# Shaping a minibinder against a NifX-family protein

The starting design is a 64-residue minibinder with two helices, and it has no reliably predicted way of sitting on its target. That target is a predicted Fe-Mo cluster-binding protein of the NifX family from Lutibacter, possibly one domain of it.

Target: MELIVAITAQNRKEVFDHAGKCRNFLIYQLKDNKLVSKNLLELKKEETLHEFFHADQNVEEVKNPLLGVNILLTGGIGSGAIQKLGKFGVAAHIIEEKDPDLAIEKLLNGTLAAKKPAEHAESAGCNCSCGGGHHHH

Starting binder: MFEEMKTRLGALIIQFDILIIYTRQMMRKYGKTPAGRYLLSRFQRDRGPSAELVDAVEAAEAAA

Here is the predicted structure of the unmutated complex.
Amino acid sequence: MELIVAITAQNRKEVFDHAGKCRNFLIYQLKDNKLVSKNLLELKKEETLHEFFHADQNVEEVKNPLLGVNILLTGGIGSGAIQKLGKFGVAAHIIEEKDPDLAIEKLLNGTLAAKKPAEHAESAGCNCSCGGGHHHH
Amino acid sequence: MFEEMKTRLGALIIQFDILIIYTRQMMRKYGKTPAGRYLLSRFQRDRGPSAELVDAVEAAEAAA
């Protein structure tokens, strides 16, 4: 059984907290409950989740490499984006683990836990601009 | 405490999605092999809703 997992990792090292703006993803290929490969995927600007979901979605067979993964793990994503990814068969989850390799190990041993979207405040999709979206504190 | 329950529930959510993904892969795999076609035909030949079993599985996966 094969599982393809993408993790938002803008700096290529740590789980990133803003899936909609993320361009760099670590792609893990798992088979028979074992890690097979780890690759870096850098999206084009128009392929980010924010741009892709706000672009023209008419009947276009837009090729987006993220739609080929089974699971997307990130430190932050809006519930609207989660639902849109679900329509394409991609299960998106928010996680606390900041080390992508540890997150995959926890997924493989069944201990990786999904978190709810931040405070149930649906930060209005992937850019989360309403009410202080991607802001620091 | 209650925090451990939340963590376990969060882990079950991911495991459930993985199970759904594997189930879909298994159904596609069996549907293309002779053994898979035989398995699916047994479910469809059981009385009552011969095709509805396949549709119900796909509907349940779409709802997940």
């Amino acid at each position: 059984m094969e599982l393809i997992v993408a993790i938002t990792a803008q700096n290529r090292k740590e789980v990133f907290d803003h899936a909609g703006k993320c361009r760099n993803f670590l792609i893990y290929q798992l088979k028979d409950n074992k890690l097979v490969s780890k690759n870096l995927l850098e999206l084009k600007k128009e392929e980010t989740l924010h741009e892709f979901f706000h672009a023209d979605q008419n009947v276009e067979e837009v090729k987006n490499p993220l739609l080929g993964v089974n699971i997307l793990l990130t430190g932050g994503i809006g519930s609207g984006a989660i639902q849109k990814l679900g329509k394409f068969g991609v299960a998106a989850h928010i996680i606390e683990e900041k080390d992508p390799d540890l997150a995959i190990e926890k997924l493989l041993n069944g201990t990786l836990a999904a978190k709810k979207p931040a405070e149930h405040a649906e930060s209005a999709g992937c850019n989360c601009s309403c009410g202080g979206g991607h802001h620091h504190h | 405490m209650f925090e451990e329950m939340k963590t376990r529930l969060g882990a079950l959510i991911i495991q459930f999605d993985i199970l759904i993904i594997y189930t879909r892969q298994m159904m596609r795999k069996y549907g293309k092999t002779p053994a898979g076609r035989y398995l699916l035909s047994r479910f469809q030949r059981d009385r009552g809703p011969s095709a509805e079993l396949v549709d119900a599985v796909e509907a349940a996966e779409a709802a997940a």

Every structure here is predicted, and every effect is computed at the modelled interface rather than measured. Each trial changes the current lead, the best binder so far, and is compared with it.

## Along helix 1

The thing to know about the first trial, A11V/M26E, is that it strengthens the predicted interaction. A defined pose appears, with the binder's V11 against target T111 and A113 and its E26 against target M1. Both changes are carried forward, and neither can be credited alone.

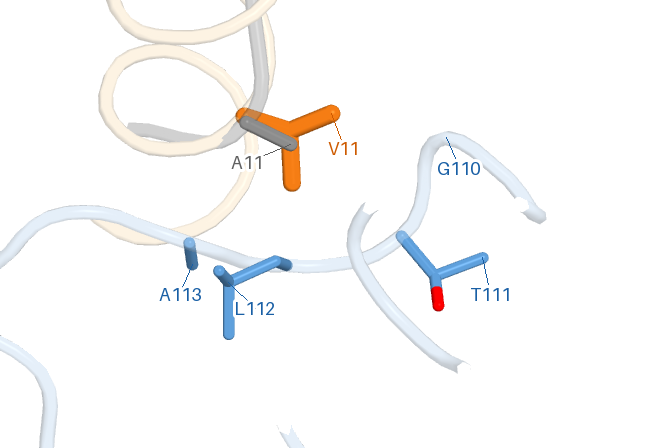
A11V beside target G110 to A113, with the old side chain gray, the new one orange and the target's residues blue. Each close-up shows one of several predicted models, with close polar atoms joined by dashes; only those that persist from model to model count as bonds in the text.

From what the model says, V11N/I14L likely diminishes binding. The pose becomes uncertain. Binder V11 had rested on target T111 and A113, and binder I14 on target H93, L112, A113 and A114. Polar asparagine may suit this largely nonpolar patch poorly, though leucine's different branching could also contribute.

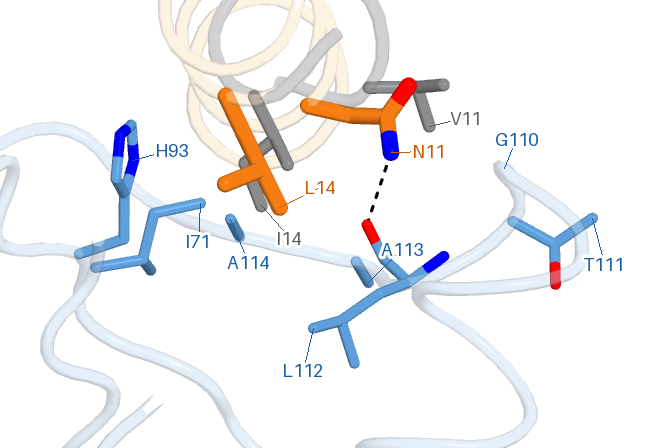
V11N/I14L with target I71, H93 and G110 to A114.

F16Y is examined next, and the predicted result is a gain over the current lead, so it stays. Neither ring makes steady contact with the target, and binder E26 loses its packing on target M1. The contacts do not explain the gain.

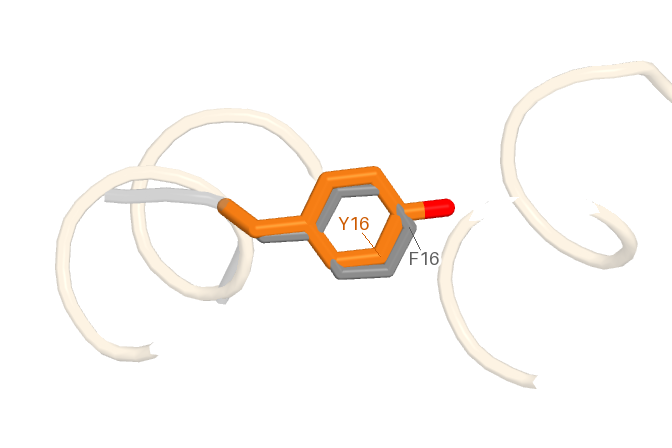
F16Y, with no target residue close enough to draw.

## Helix 2 and the middle of helix 1

With A51E, binding holds about steady, per the model. This helix 2 position has no lasting target contact as alanine or glutamate, which may be why the charge matters little. The current lead keeps alanine.

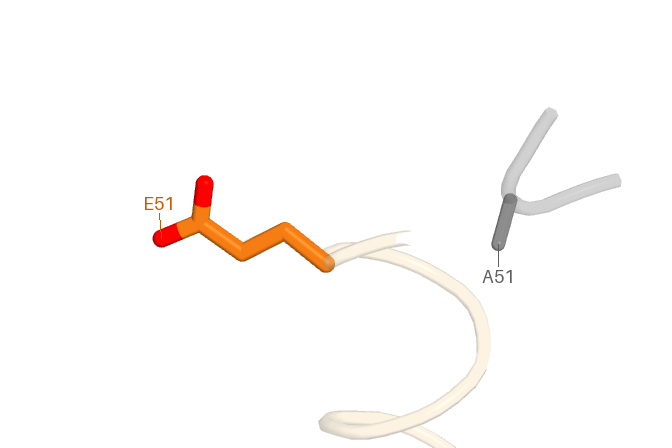
A51E, with the old binder laid onto the new pose and no target residue near enough to show.

D17W/A64E greatly weakens the predicted interaction. No reliable pose remains. Binder D17 had packed on target A91 and hydrogen-bonded to target H93, both strand residues, while binder A64 had no steady contact. Replacing a small hydrogen-bond acceptor with a bulky ring is the likelier cause.

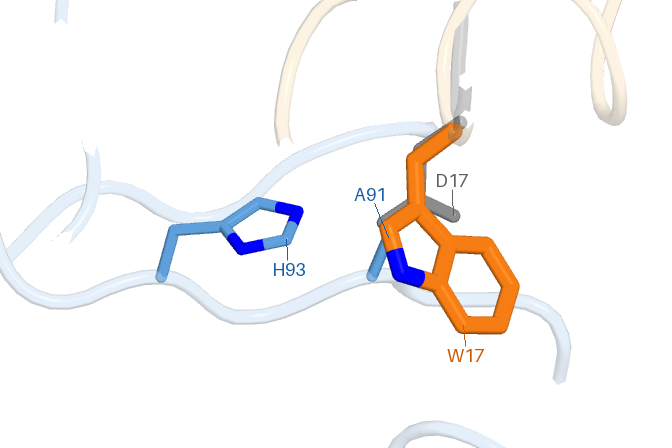
D17W beside target A91 and H93.

The model suggests that T7W/G10Y sharply diminishes binding. Binder T7 had only grazed target A113, but binder G10 had made a backbone-to-backbone hydrogen bond with target A114. Two large rings may obstruct so close an approach, although the variant's pose is too uncertain to tell.

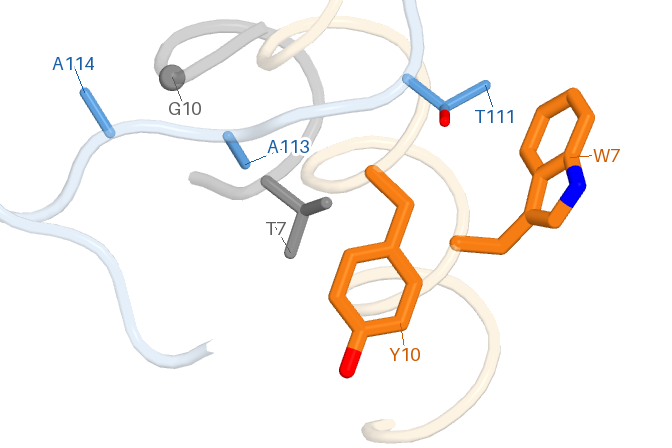
T7W/G10Y laid onto the earlier design's pose, with target T111, A113 and A114.

For G10A/D17N/R47D, the computed result is a large loss. The pose again becomes unreliable. Binder R47 had no steady contact, so suspicion falls on the other two changes. Alanine adds a methyl beside the backbone bond to target A114, and asparagine removes the charge facing target H93.

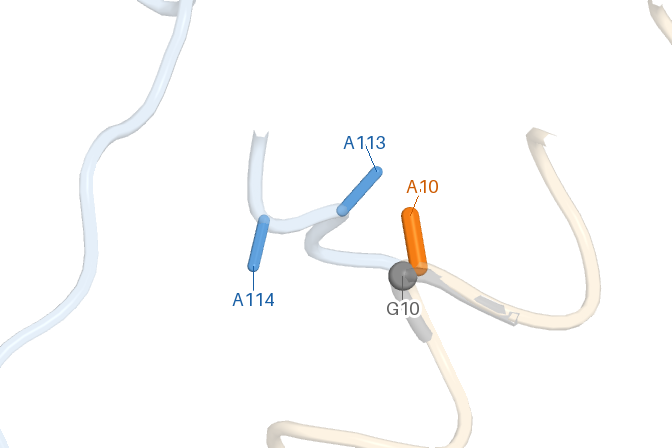
G10A beside target A113 and A114.

## Around the target's loop from G110 onward

With V11A/M27I/E52R, binding rises, per the model, and all three changes enter the current lead. Restored binder A11 touches target T111 but no longer A113, while binder positions 27 and 52 have no steady contact before or after. Elsewhere, binder I18 leaves target I71, and D55 and E58 on helix 2 form salt bridges with target K116. Those charge pairs may explain the gain, but which change brings them about is unclear.

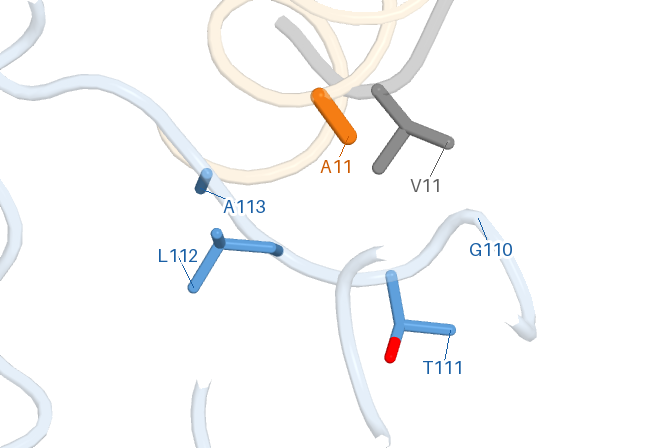
V11A beside target G110 to A113.

The thing to know about A51P is that it weakens the predicted interaction. Position 51 still has no steady contact, and binder A11, Q15 and I18 actually gain packing on target A113, G110 and I71, respectively. Proline lacks the backbone NH that helices rely on, so it may distort helix 2, whereas glutamate was tolerated.

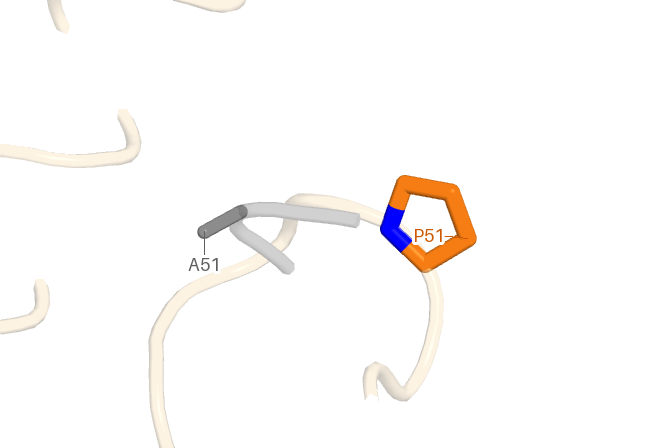
A51P, with the old binder laid onto the new pose and no target residue within drawing range.

According to the model, A11L/E58L likely diminishes binding. Binder L11 reaches beyond target T111 to L112 and A113, and binder I18 regains target I71. Leucine at position 58, however, cannot keep the salt bridge to target K116. That loss may outweigh the added packing, or position 11 may be crowded.

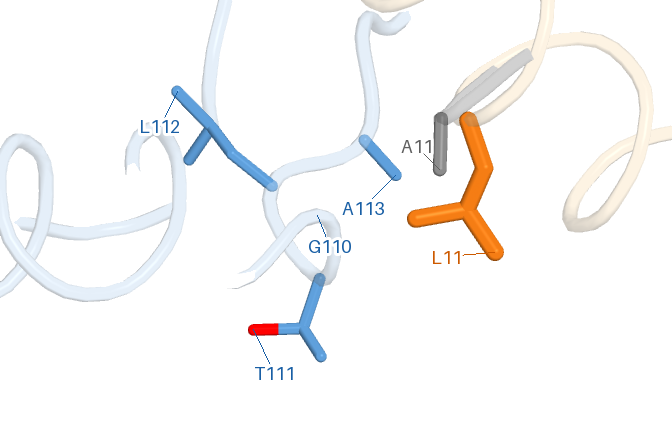
A11L beside target G110 to A113.

For I14Y, the predicted result is a large loss. Tyrosine keeps isoleucine's packing on target H93 and L112, trades that on A113 and A114 for L107, and hydrogen-bonds to the backbone of target A113. The pose shifts, and the backbone bond to target A114 passes from binder G10 to K6. Binder T7 and V54 pick up target T111 and K115, but binder I18 loses target L107 and binder D55 loses its salt bridge. The ring seems too large for the site, and the new contacts do not compensate.

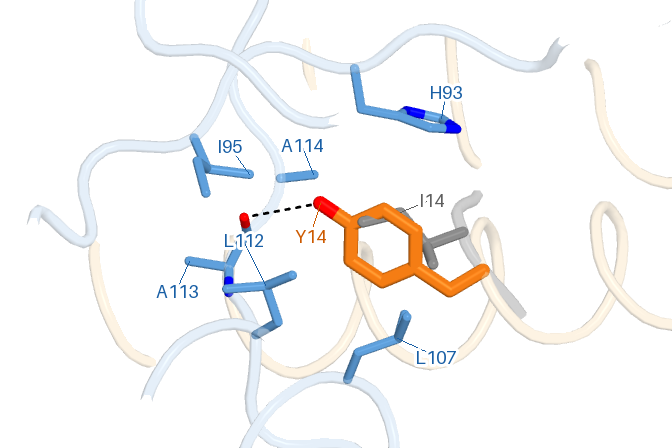
I14Y among target H93, I95, L107 and L112 to A114.

## The target's N-terminus, strands and adjoining loops

With E26M/G36L, modelled binding rises, and both changes are kept. Binder E26 had only brushed target M1, and the restored methionine packs against it, a natural pairing of flexible nonpolar chains. Position 36 has no steady contact either way, though leucine may stabilize helix 2 better than glycine. Either change could be responsible.

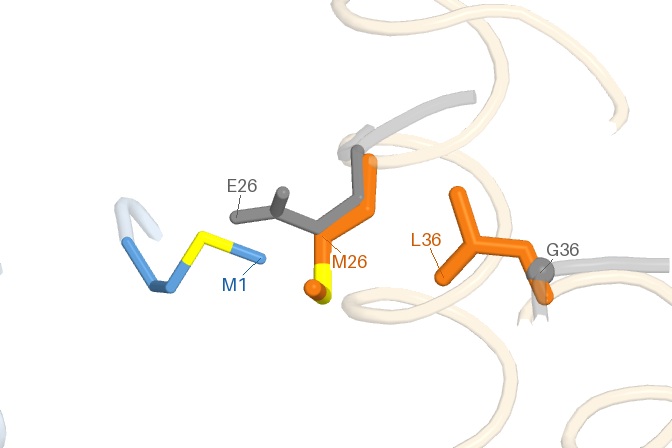
E26M/G36L with target M1.

A11W/I13Y greatly weakens the predicted interaction. Binder W11 extends alanine's contact with target T111 to L112 and A113, and hydrogen-bonds to the T111 backbone. Binder position 13 goes from grazing target H93 to packing on H93, A114 and P117. Meanwhile binder I14 loses target A113, hinting that the added bulk disturbs the fit.

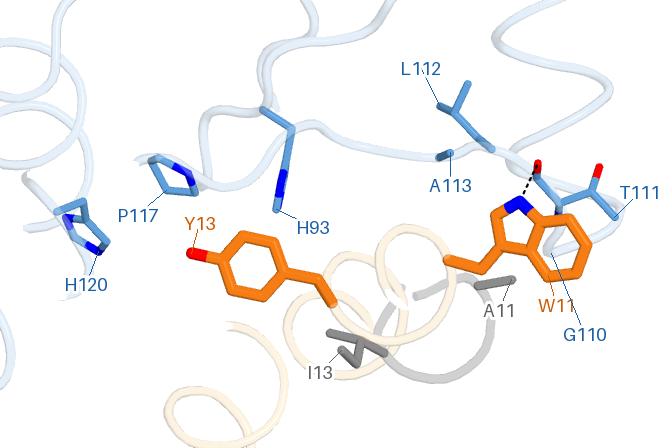
A11W/I13Y with target H93, G110 to A113, P117 and H120.

From what the model says, I18W/I21Y/Q25I likely diminishes binding severely. No dependable pose survives. Binder I18 had packed on target L3 and L107, binder I21 on target L3, N70 and I71, and binder Q25 had hydrogen-bonded to the backbone of target E2. The rings may overfill this hydrophobic patch, and isoleucine's side chain cannot replace glutamine's bond.

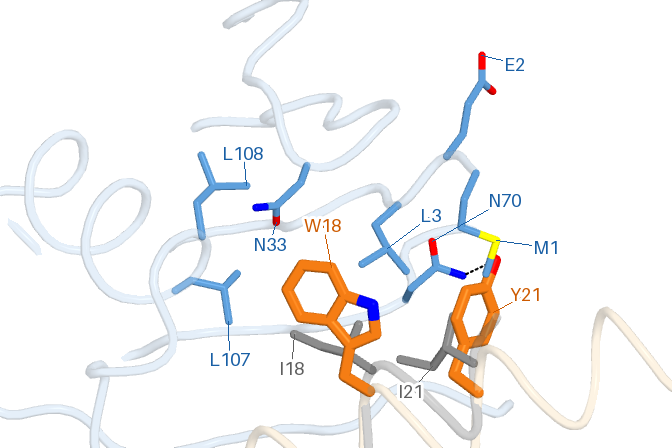
I18W/I21Y with target M1, E2, L3, N33, N70, L107 and L108.

E3Y/I14L yields a predicted loss relative to the current lead. Binder E3 had sat near like-charged target E96 while forming a salt bridge with target K115. Tyrosine gives up both for a hydrogen bond to target E96. Binder L14 touches the same residues as isoleucine, so the cost may lie in finer shape matching or at position 3. Since the pose survives here, V11N looks the likelier cause of its loss in the second trial.

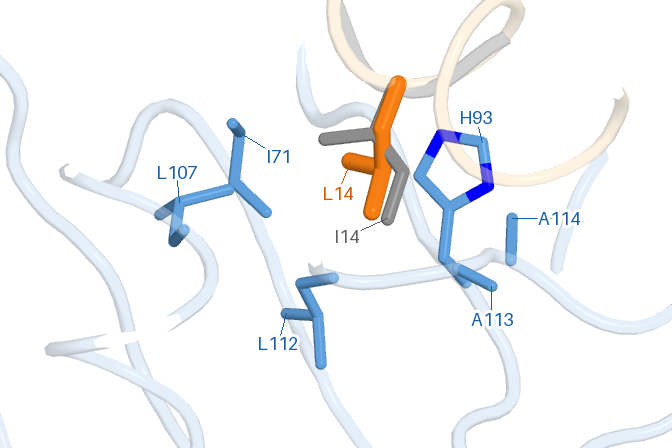
I14L among target I71, H93, L107 and L112 to A114.

With A11S/D17V, binding drops steeply, per the model. The pose cannot be placed reliably. Serine puts a hydroxyl where binder A11 met target T111, and valine cannot reproduce the hydrogen bond from binder D17 to target H93. Every D17 replacement so far has coincided with a lost pose, though always alongside other changes.

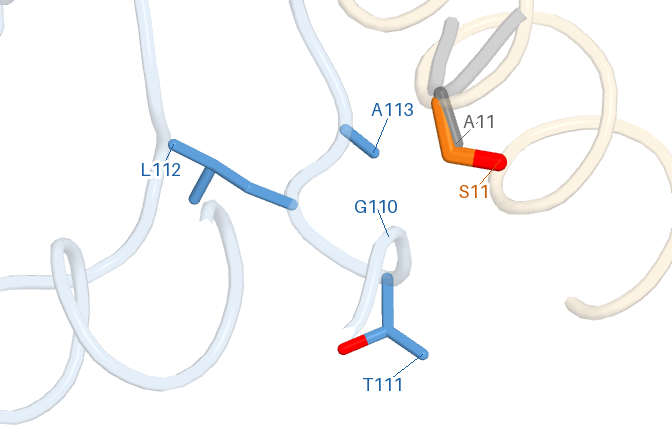
A11S beside target G110 to A113.

## The target's A114 to P117 stretch

The thing to know about G10R/I14V is that it weakens the predicted interaction. Binder R10 packs on target A113 and A114 in place of glycine's backbone bond. The shorter binder V14 keeps target H93 and A114 but loses L112 and A113, while binder Q15 gains target G110. Position 10 can evidently hold a side chain, but the lost bond or thinner packing probably carries a cost.

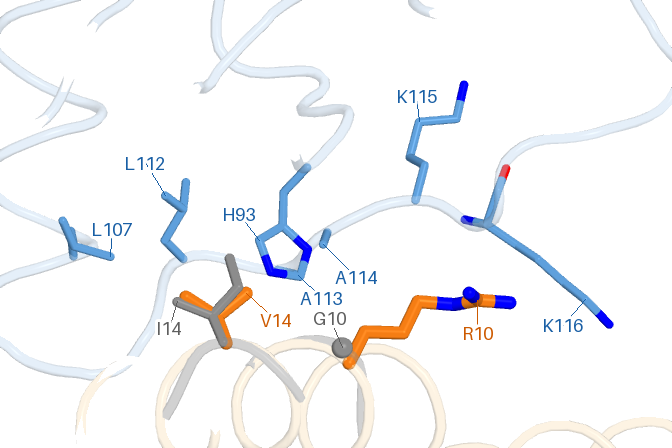
G10R/I14V with target H93, L107 and L112 to K116.

The model indicates that E3N/I13Y likely has little effect on binding, and the current lead stands. Binder N3 loses both the repulsion from target E96 and the salt bridge to target K115. Binder position 13 trades its light touch on target H93 for packing on target K115, K116 and P117, while binder I14 loses target A113 and binder E58 loses its salt bridge. These effects may cancel. Tyrosine's tolerance here points to A11W as the main burden in A11W/I13Y.

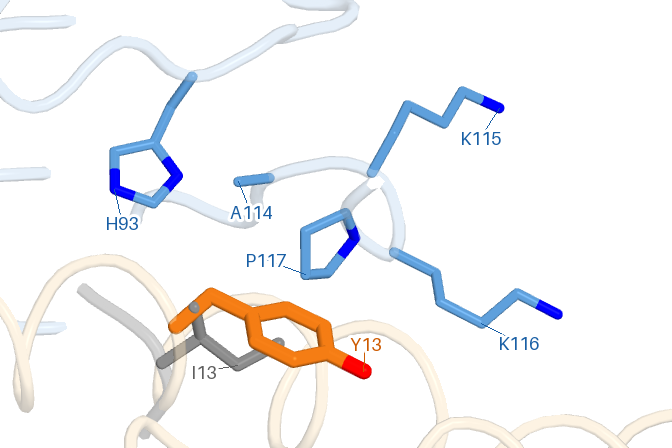
I13Y, with the old binder laid onto the new pose, beside target H93 and A114 to P117.

For E4Q/P49I/E58D, the predicted result is a gain, and all three changes are kept. The shorter binder D58 preserves the salt bridge to target K116, and binder Q15 gains packing on target G110. Positions 4 and 49 have no steady contact before or after. Removing proline may steady helix 2, but no change is tested alone.

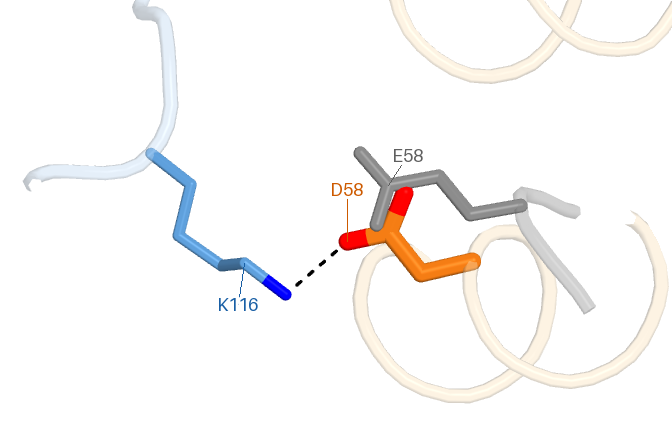
E58D beside target K116.

## What the target wants from a binder

This last variant is the best overall, with a confidently modelled interface and far better predicted binding than the start. It carries E4Q/F16Y/M27I/G36L/P49I/E52R/E58D, with positions 11 and 26 back at their original residues.

Final binder: MFEQMKTRLGALIIQYDILIIYTRQMIRKYGKTPALRYLLSRFQRDRGISARLVDAVDAAEAAA

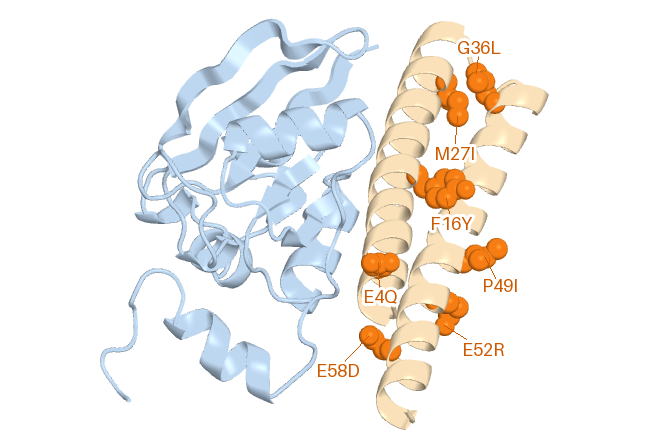
The final complex, with the target pale blue, the binder pale orange and side chains that differ from the start as orange spheres.

The predictions favor a compact, largely nonpolar face on helix 1. Glycine at binder position 10 bonds to the target's A114 backbone, and a small nonpolar residue at 11 meets target T111 and A113. Isoleucine at 14 fits against target H93 and L112 to A114, with binder Q15 on target G110. Binder I18 and I21 cover the patch around target L3, I71 and L107, and binder Y22 and M26 rest on target M1.

They also favor keeping the polar anchors: binder D17 to target H93, binder Q25 to the target's E2 backbone, and acidic residues at binder positions 55 and 58 to target K116. Among the final changes only D58 contacts the target steadily, so the others may help by shaping the binder itself.

The predictions argue against large rings at binder position 14 and proline at 51. Less certainly, because the changes came in groups, they argue against bulk at 10, 11, 18 and 21, polar residues at 11, and any replacement of D17. Extra contacts repeatedly accompany weaker predicted binding, so preserving the existing fit appears to matter more than adding to it.